Redesigning a minibinder against a glutathione-dependent peroxiredoxin

The target was a glutathione-dependent peroxiredoxin from Alphaproteobacteria, with this sequence: MTISVGETFPNVTVKTWDDAPVDLSVGDLIAGKTVVIFGVPGAFTPTCSMRHLPGFVDHYEAIRAKGVDIIAVHSVNDPYVLNTWNKDQGHEGIETLADWDATLAKALGVDADMSKTGLGTRAVRYAAIVRDGEVTYFETGGLEVSGAEAILEALDVD

The starting minibinder had this sequence: SPEEAEAVKELLRALRREYYAVRRRQIELRKALEERLEAILRRAGVSERERERRLAELEARFAEIKDAFMERYKAVQEALKELLERVR

Modelled complex:
């Protein structure tokens, strides 16, 4: 079941990158902060690379200016792939949440079987706003609800 | 009073839920109209460039609808936030 607005964001461990793969406590990431997280089916895939990540790159400063402390990208990829993707096409300020075993995706209820396209278990496309551990926005779907402009709108109406 | 404050907080949460319910309907309507407009223009032989221009105009009108709706939402939200401060 997909997480709802008002619920506590899951405290699980994923991987991120600091010169090498390192553990990242999602609970520590979000504690006392306003965090925007966007989820993608995978690094280097067409929509993710052509639209979703670039949208957050283009609007990075505008989102930060609205009081967002951290912007993070979540995917069911290993930290080498996700870090390389973010370095190649993303933004140095965007944190990577490499959910290699889909623990975070399953905790959020956004895991899906994408084996028909050769991706295996992945996260569906989504975006979230988390304020001091509480979900204040969570939508799965296309960029009209999961893109940077949707996040900017959500920050304006919160 | 604490009871009054919680009631106002519930109204704020309900207002936000309704905001997004309306926004989803606006997005669905825009998509449906874009599909129909594209089909009509294509059948009429309108060039791809002109079809794109016409769709962009429709999207701009919906952006105006969104902006107007958000402005009205913010006015109500602000009134409730002021009430919350008075009853705390």
């Amino acid at each position: 079941m997909t997480i709802s607005v008002g619920e506590t964001f899951p405290n699980v461990t994923v991987k991120t990158w600091d010169d090498a793969p390192v553990d990242l406590s999602v609970g520590d990431l979000i504690a006392g902060k306003t965090v925007v997280i966007f989820g993608v089916p995978g690094a280097f895939t067409p929509t993710c690379s052509m639209r979703h990540l670039p949208g957050f790159v283009d609007h990075y400063e505008a989102i930060r200016a609205k009081g967002v402390d951290i912007i993070a990208v979540h995917s069911v990829n290993d930290p080498y792939v996700l870090n390389t993707w973010n370095k190649d096409q993303g933004h140095e300020g965007i944190e990577t949440l490499a959910d290699w075993d889909a623990t975070l995706a399953k905790a959020l209820g956004v895991d899906a079987d994408m084996s028909k396209t050769g991706l295996g278990t992945r996260a569906v496309r989504y975006a979230a706003i988390v304020r001091d551990g509480e979900v204040t926005y969570f939508e799965t779907g296309g960029l009209e609800v999961s893109g940077a402009e949707a996040i900017l709108e959500a920050l304006d109406v919160d | 009073s604490p009871e009054e404050a919680e009631a106002v907080k519930e109204l704020l949460r309900a207002l936000r839920r309704e905001y997004y319910a309306v926004r989803r309907r606006q997005i669905e309507l825009r998509k449906a109209l874009e599909e129909r407009l594209e089909a009509i223009l294509r059948r009429a032989g309108v060039s791809e460039r002109e079809r794109e221009r016409r769709l962009a105009e429709l999207e701009a009108r919906f952006a105006e609808i969104k902006d107007a709706f958000m402005e009205r939402y913010k006015a109500v939200q602000e009134a409730l936030k002021e009430l919350l401060e008075r009853v705390r």

All structures here, and all verdicts on whether binding rose, fell or held steady, came from computation rather than measurement.

The first round tried K66E, in the binder's second helix, and the result was inferior by the score. Lys66 had only grazed the target's Glu153, yet with glutamate there the binder could not be placed reliably on the target. A negative charge next to Glu153 probably brought repulsion. The starting sequence remained the working design.

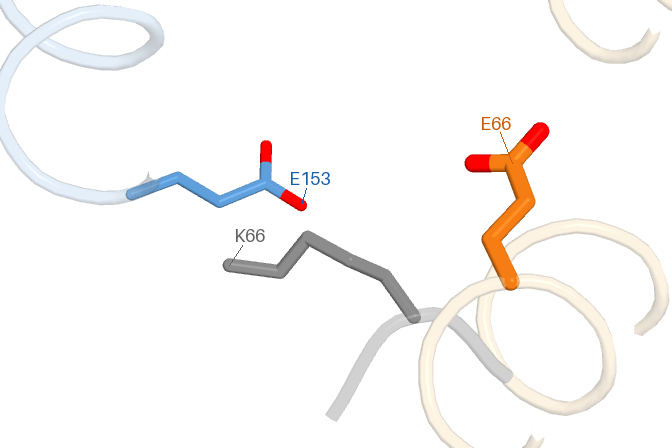
K66E is shown beside the target's Glu153, with the old side chain in gray, the new one in orange and the target in blue. Here and below, any dashes link polar atoms that lie close in one sampled model; only those that persist from model to model count as bonds in the text.

Round two, M70I, one turn along the same helix, was predicted to destabilize the complex. Met70 had rested against the target's Glu153 and Val157, and the isoleucine variant gave no trustworthy bound structure. Flexible methionine may have fitted this version of the interface more easily than a stiffer, branched side chain. Met70 stayed.

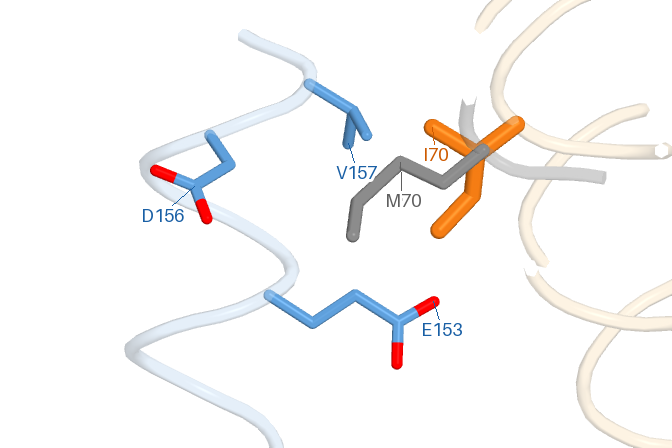
M70I is shown with the target's Glu153, Asp156 and Val157.

In round three, I27N in the first helix was predicted to be harmless, though no improvement. Ile27 had leaned on the target's Glu144, whereas asparagine only brushed it. That packing was apparently dispensable, or the polar amide made up for it. With nothing gained, the working design kept isoleucine.

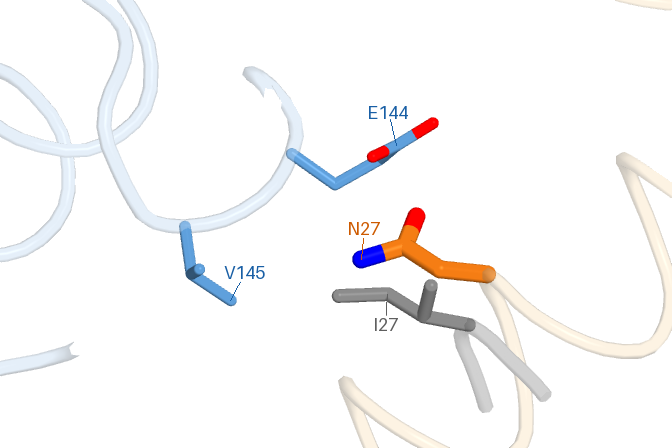
I27N appears next to the target's Glu144 and Val145.

Round four combined Y20Q and K31L, both in the first helix, and the pair was superior by the score. Tyr20 had lain against the target's Tyr137, Ala154 and Val157. The slimmer glutamine kept the contact with Tyr137 and hydrogen-bonded to the backbone of the target's Thr136, a natural role for an amide beside a strand. Leu31 replaced the salt bridge from Lys31 to the target's Glu144 with simple packing.

Other contacts moved too. The binder's Arg13 gained a salt bridge to the target's Glu134, and the binder's Arg17 settled against the target's Val5 and hydrogen-bonded to its backbone. Meanwhile, the binder's Tyr19 and Lys74 stopped packing against the target's Glu153 and Asp156, respectively, and its Tyr73 lost a hydrogen bond to the backbone of the target's Val157. Neither substitution was tested alone, so the credit could not be divided. Both entered the working design.

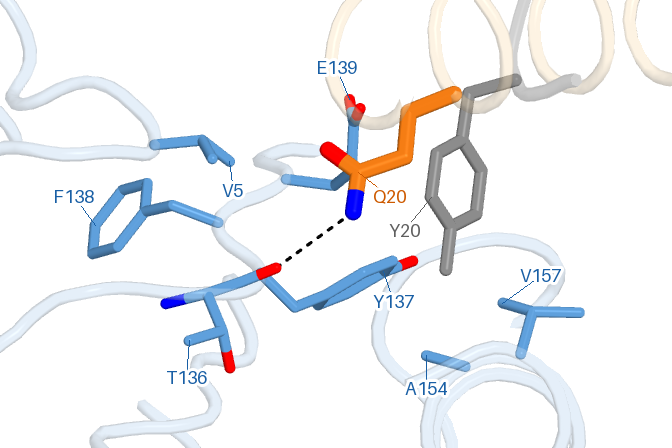
Y20Q is shown among target residues including Thr136, Tyr137, Ala154 and Val157.

Round five made R30M, in the first helix, which was predicted to be very harmful. In the working design, Arg30 formed a salt bridge with the target's Glu144. Methionine offered a long side chain without the charge, and no convincing complex emerged, suggesting that the charge pairing mattered. The substitution was dropped.

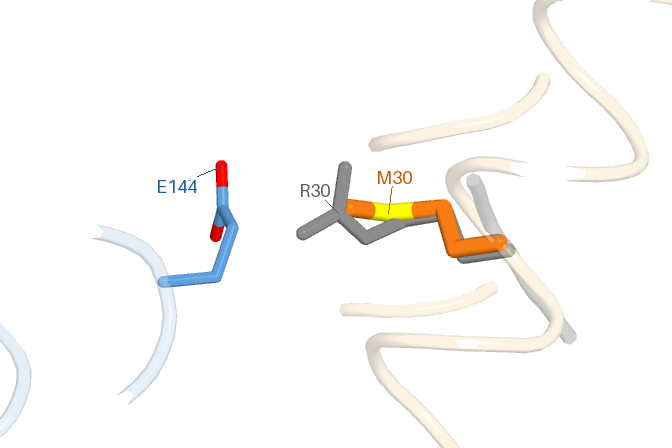
R30M is shown near the target's Glu144, with the variant overlaid on the earlier design's pose.

Round six paired R16E with R30E, and this variant was far inferior by the score. These first-helix arginines had formed salt bridges to the target, Arg16 with Asp158 and Arg30 with Glu144. Reversing the charges presumably turned attraction into repulsion, and the binder's placement became uncertain. How much R16E contributed could not be separated out. Both arginines were retained.

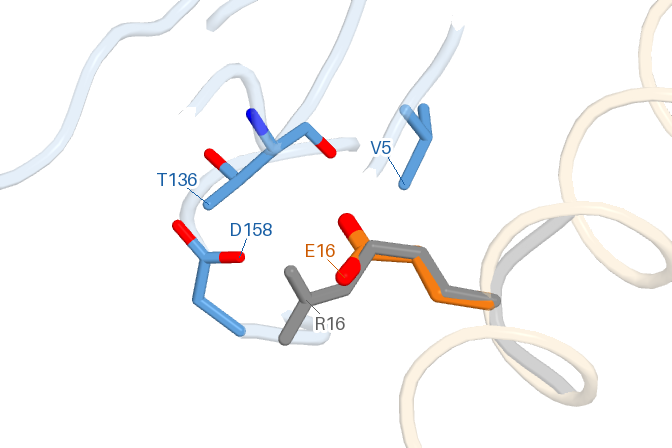
R16E is superimposed on the earlier design's pose, with the target's Val5, Thr136 and Asp158.

In round seven, L29E was predicted to stabilize the complex. Neither leucine nor glutamate at this first-helix position made lasting contact with the target. Elsewhere, the binder's Arg13 came to rest on the target's Gly6, and the binder's Tyr19 on the target's Glu153 and Ala154. Glutamate may have suited a water-facing patch of helix, but no direct contact explained the gain. Glu29 was carried forward.

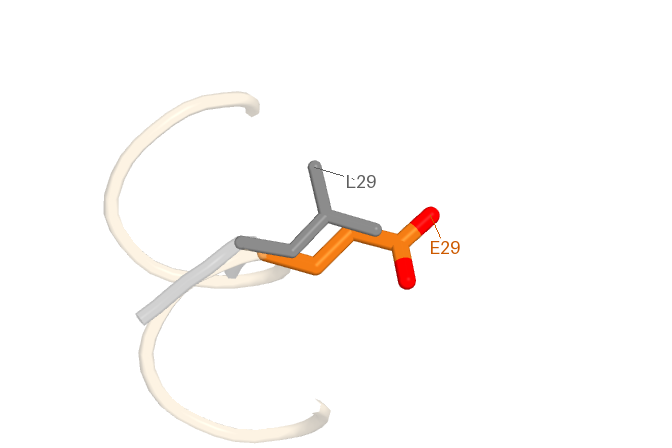
L29E is shown with no target residue near enough to be drawn.

Round eight tried E29V together with M70I, and the score was essentially unchanged. Position 29 still had no steady partner on the target. Met70 had been touching the target's Glu153, and isoleucine reached both that residue and Val157. The contrast with round two could have reflected the altered interface or the accompanying valine. Neither substitution was kept.

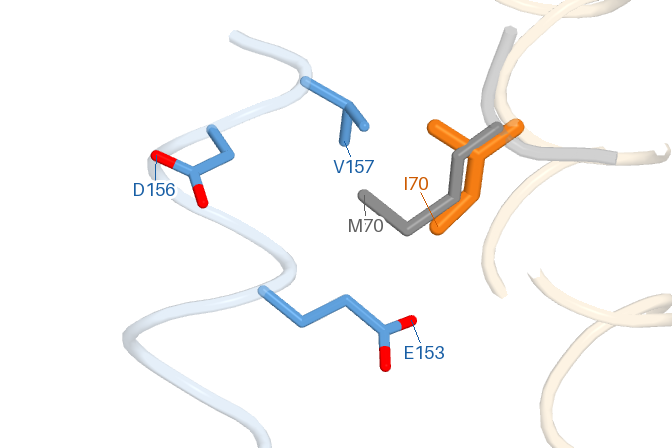
M70I appears alongside the target's Glu153, Asp156 and Val157.

Round nine, R23H, was predicted to destabilize the complex severely. From the first helix, Arg23 had lain along the target's Glu153 and formed a salt bridge with it. Histidine is shorter and mostly uncharged at neutral pH, so it probably could not take over that role, and the variant had no dependable binding mode. Arg23 stayed.

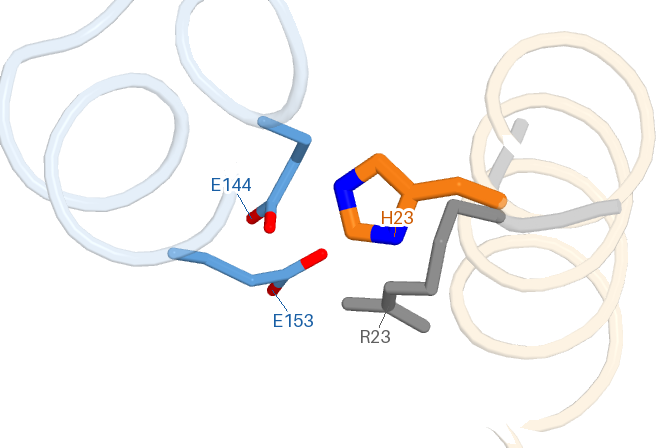
R23H is overlaid on the earlier design's pose, with the target's Glu144 and Glu153.

Round ten returned to position 30 with R30N, which proved far inferior by the score. Asparagine is polar, but has neither the reach nor the charge that arginine brought to the target's Glu144. No reliable complex was obtained, so polarity alone seemed insufficient, and the working design was unchanged.

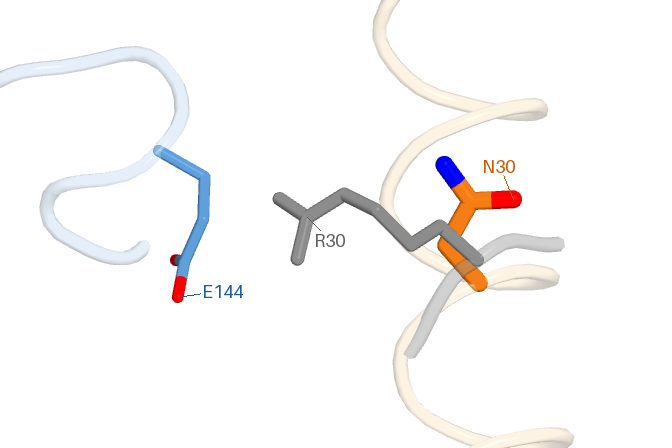
R30N is shown with the target's Glu144.

In round eleven, I27V was predicted to be harmful. Valine, one carbon smaller, sat against the target's Glu144 just as isoleucine had, so the contacts did not explain the loss. Nor was reduced packing a sufficient reason, since asparagine had been tolerated here in an earlier design. Ile27 was retained.

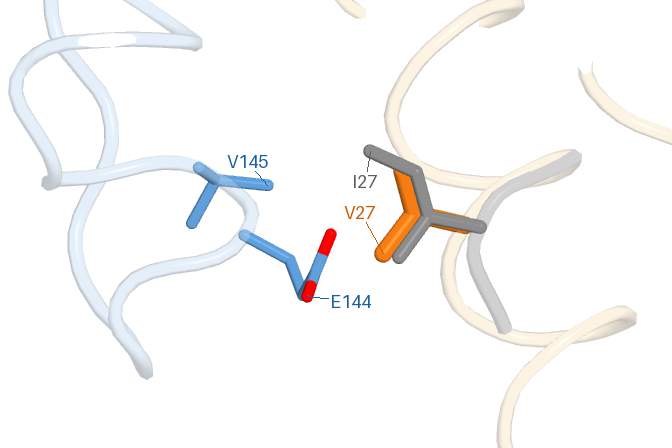
I27V is shown beside the target's Glu144 and Val145.

Round twelve changed two first-helix neighbors, Y19L and Q20V, and the combination was predicted to be very harmful. Tyr19 had hydrogen-bonded to the target's Glu153 while nestling against it, Ala154 and Val157. Gln20 by then lay against the target's Tyr137 and Glu139 and hydrogen-bonded to the backbone of Phe138. Leucine and valine are shorter and cannot make side-chain hydrogen bonds, which may be why no credible bound arrangement appeared. Either or both could have been responsible, and both were discarded.

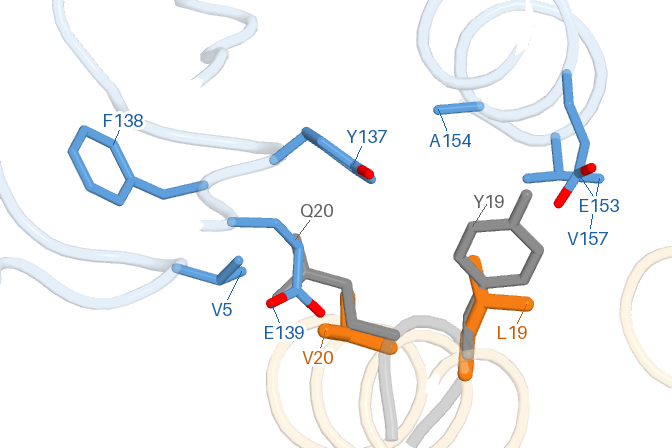
Y19L and Q20V are laid onto the earlier design's pose, among target residues including Tyr137, Phe138, Glu139, Glu153 and Val157.

Round thirteen tested R30Y, and the prediction was a greatly destabilized complex. Tyrosine supplied bulk and a hydroxyl, but no positive charge to replace the salt bridge from Arg30 to the target's Glu144, and the binder could not be positioned with confidence. Every replacement tried here had removed that charge, making its loss the likeliest common cause. Arginine stayed.

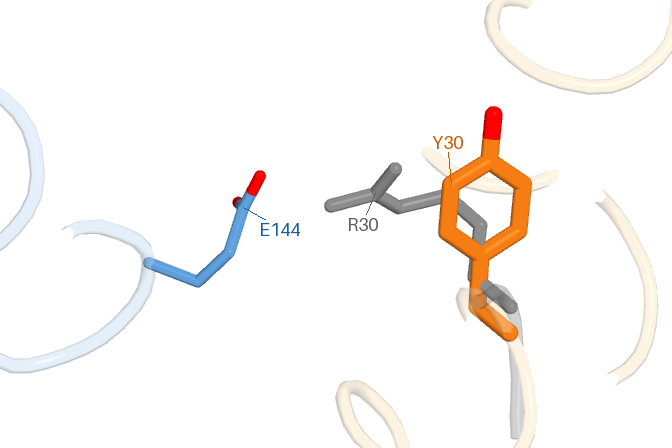
R30Y is superimposed on the earlier design's pose, near the target's Glu144.

Round fourteen, Y19R, was far inferior by the score. Arginine might have seemed a good partner for the target's Glu153, but the variant yielded no well-defined complex. Tyrosine had also covered the target's nonpolar Ala154 and Val157, and a flexible, charged side chain was probably a poor substitute for its ring. Tyr19 was kept.

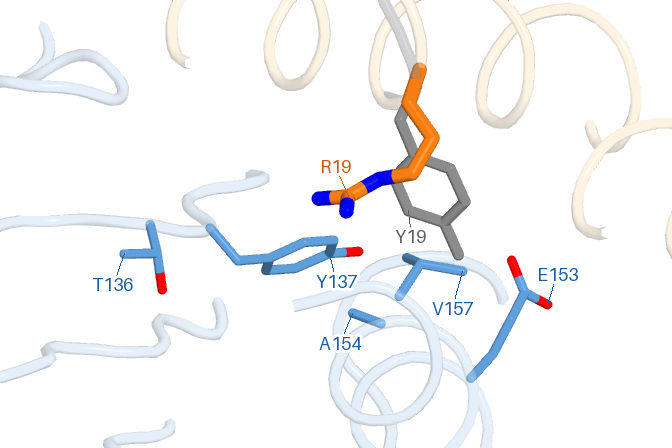
Y19R is overlaid on the earlier design's pose, with the target's Thr136, Tyr137, Glu153, Ala154 and Val157.

In round fifteen, Q77V in the second helix was predicted to be very helpful. Gln77 had hydrogen-bonded to the backbone of the target's Val157, whereas valine rested against Asp158, at the end of the target chain. The binder's Lys66 and Lys81 gained salt bridges to the target's Glu153 and Asp158, respectively.

There were apparent costs. The binder's Tyr19 lost its hydrogen bond and packing with the target's Glu153, the binder's Arg23 lost its packing there too, and the binder's Arg16 came close to a like charge, the target's Arg131. Compact valine may have let the second helix settle where the new salt bridges outweighed those costs. Val77 joined the working design.

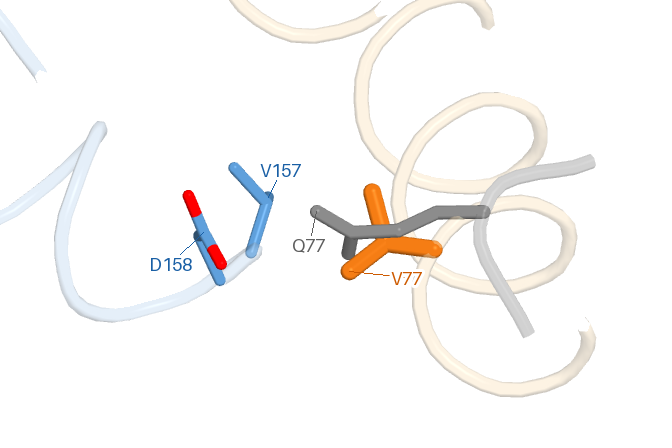
Q77V is shown with the target's Val157 and Asp158.

Round sixteen tried V77I, which was inferior by the score. Isoleucine gave up valine's packing against the target's Asp158 and only skimmed Val157. The binder's Lys81 exchanged its salt bridge with Asp158 for a hydrogen bond to that residue's backbone. The binder's Arg16 no longer sat close to the target's Arg131, but that relief was apparently too little. The extra carbon probably disturbed a close fit, and valine stayed.

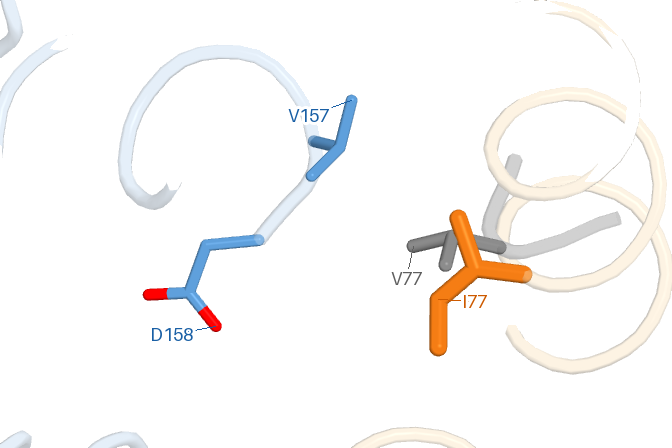
V77I appears beside the target's Val157 and Asp158.

The best design was therefore the one from round fifteen, carrying Y20Q, L29E, K31L and Q77V, and it was far superior to the start by the score. Its sequence was: SPEEAEAVKELLRALRREYQAVRRRQIEERLALEERLEAILRRAGVSERERERRLAELEARFAEIKDAFMERYKAVVEALKELLERVR

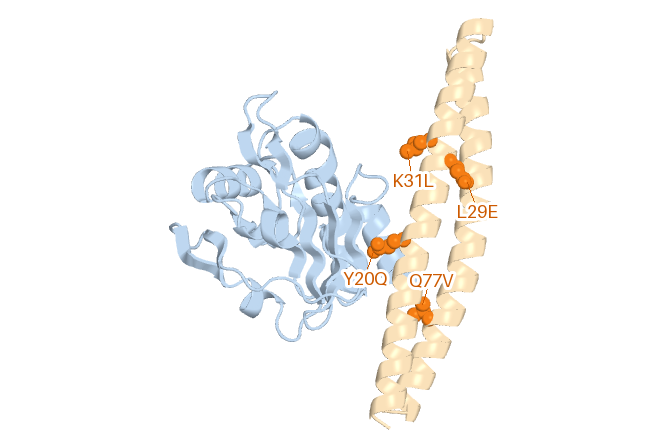
The whole final complex is shown with the target in pale blue, the binder in pale orange and the side chains that differ from the start as orange spheres.

So what did this target want? The predictions favored long, positive side chains facing its acidic residues. The clearest cases were the binder's Arg23 and Arg30, paired with the target's Glu153 and Glu144. In the final model, the binder's Arg13, Arg16, Arg24, Lys66 and Lys81 extended the pattern to the target's Glu134, Asp158, Glu139, Glu153 and Asp158, respectively, although most were never tested individually.

Among those charges, the predictions favored an aromatic ring at binder position 19 over the target's Ala154 and Val157, with the binder's Met70, Tyr73 and Lys74 also gathered around Val157. They favored a compact valine at position 77 and, at least in company with Leu31, a glutamine at position 20 able to hydrogen-bond to the target's strand. Away from the interface, glutamate was preferred to leucine at position 29. The changes to avoid in the binder, by these predictions, were removing the charge at 23 or 30, reversing it at 66, giving up the ring at 19, trimming isoleucine to valine at 27, and enlarging valine to isoleucine at 77.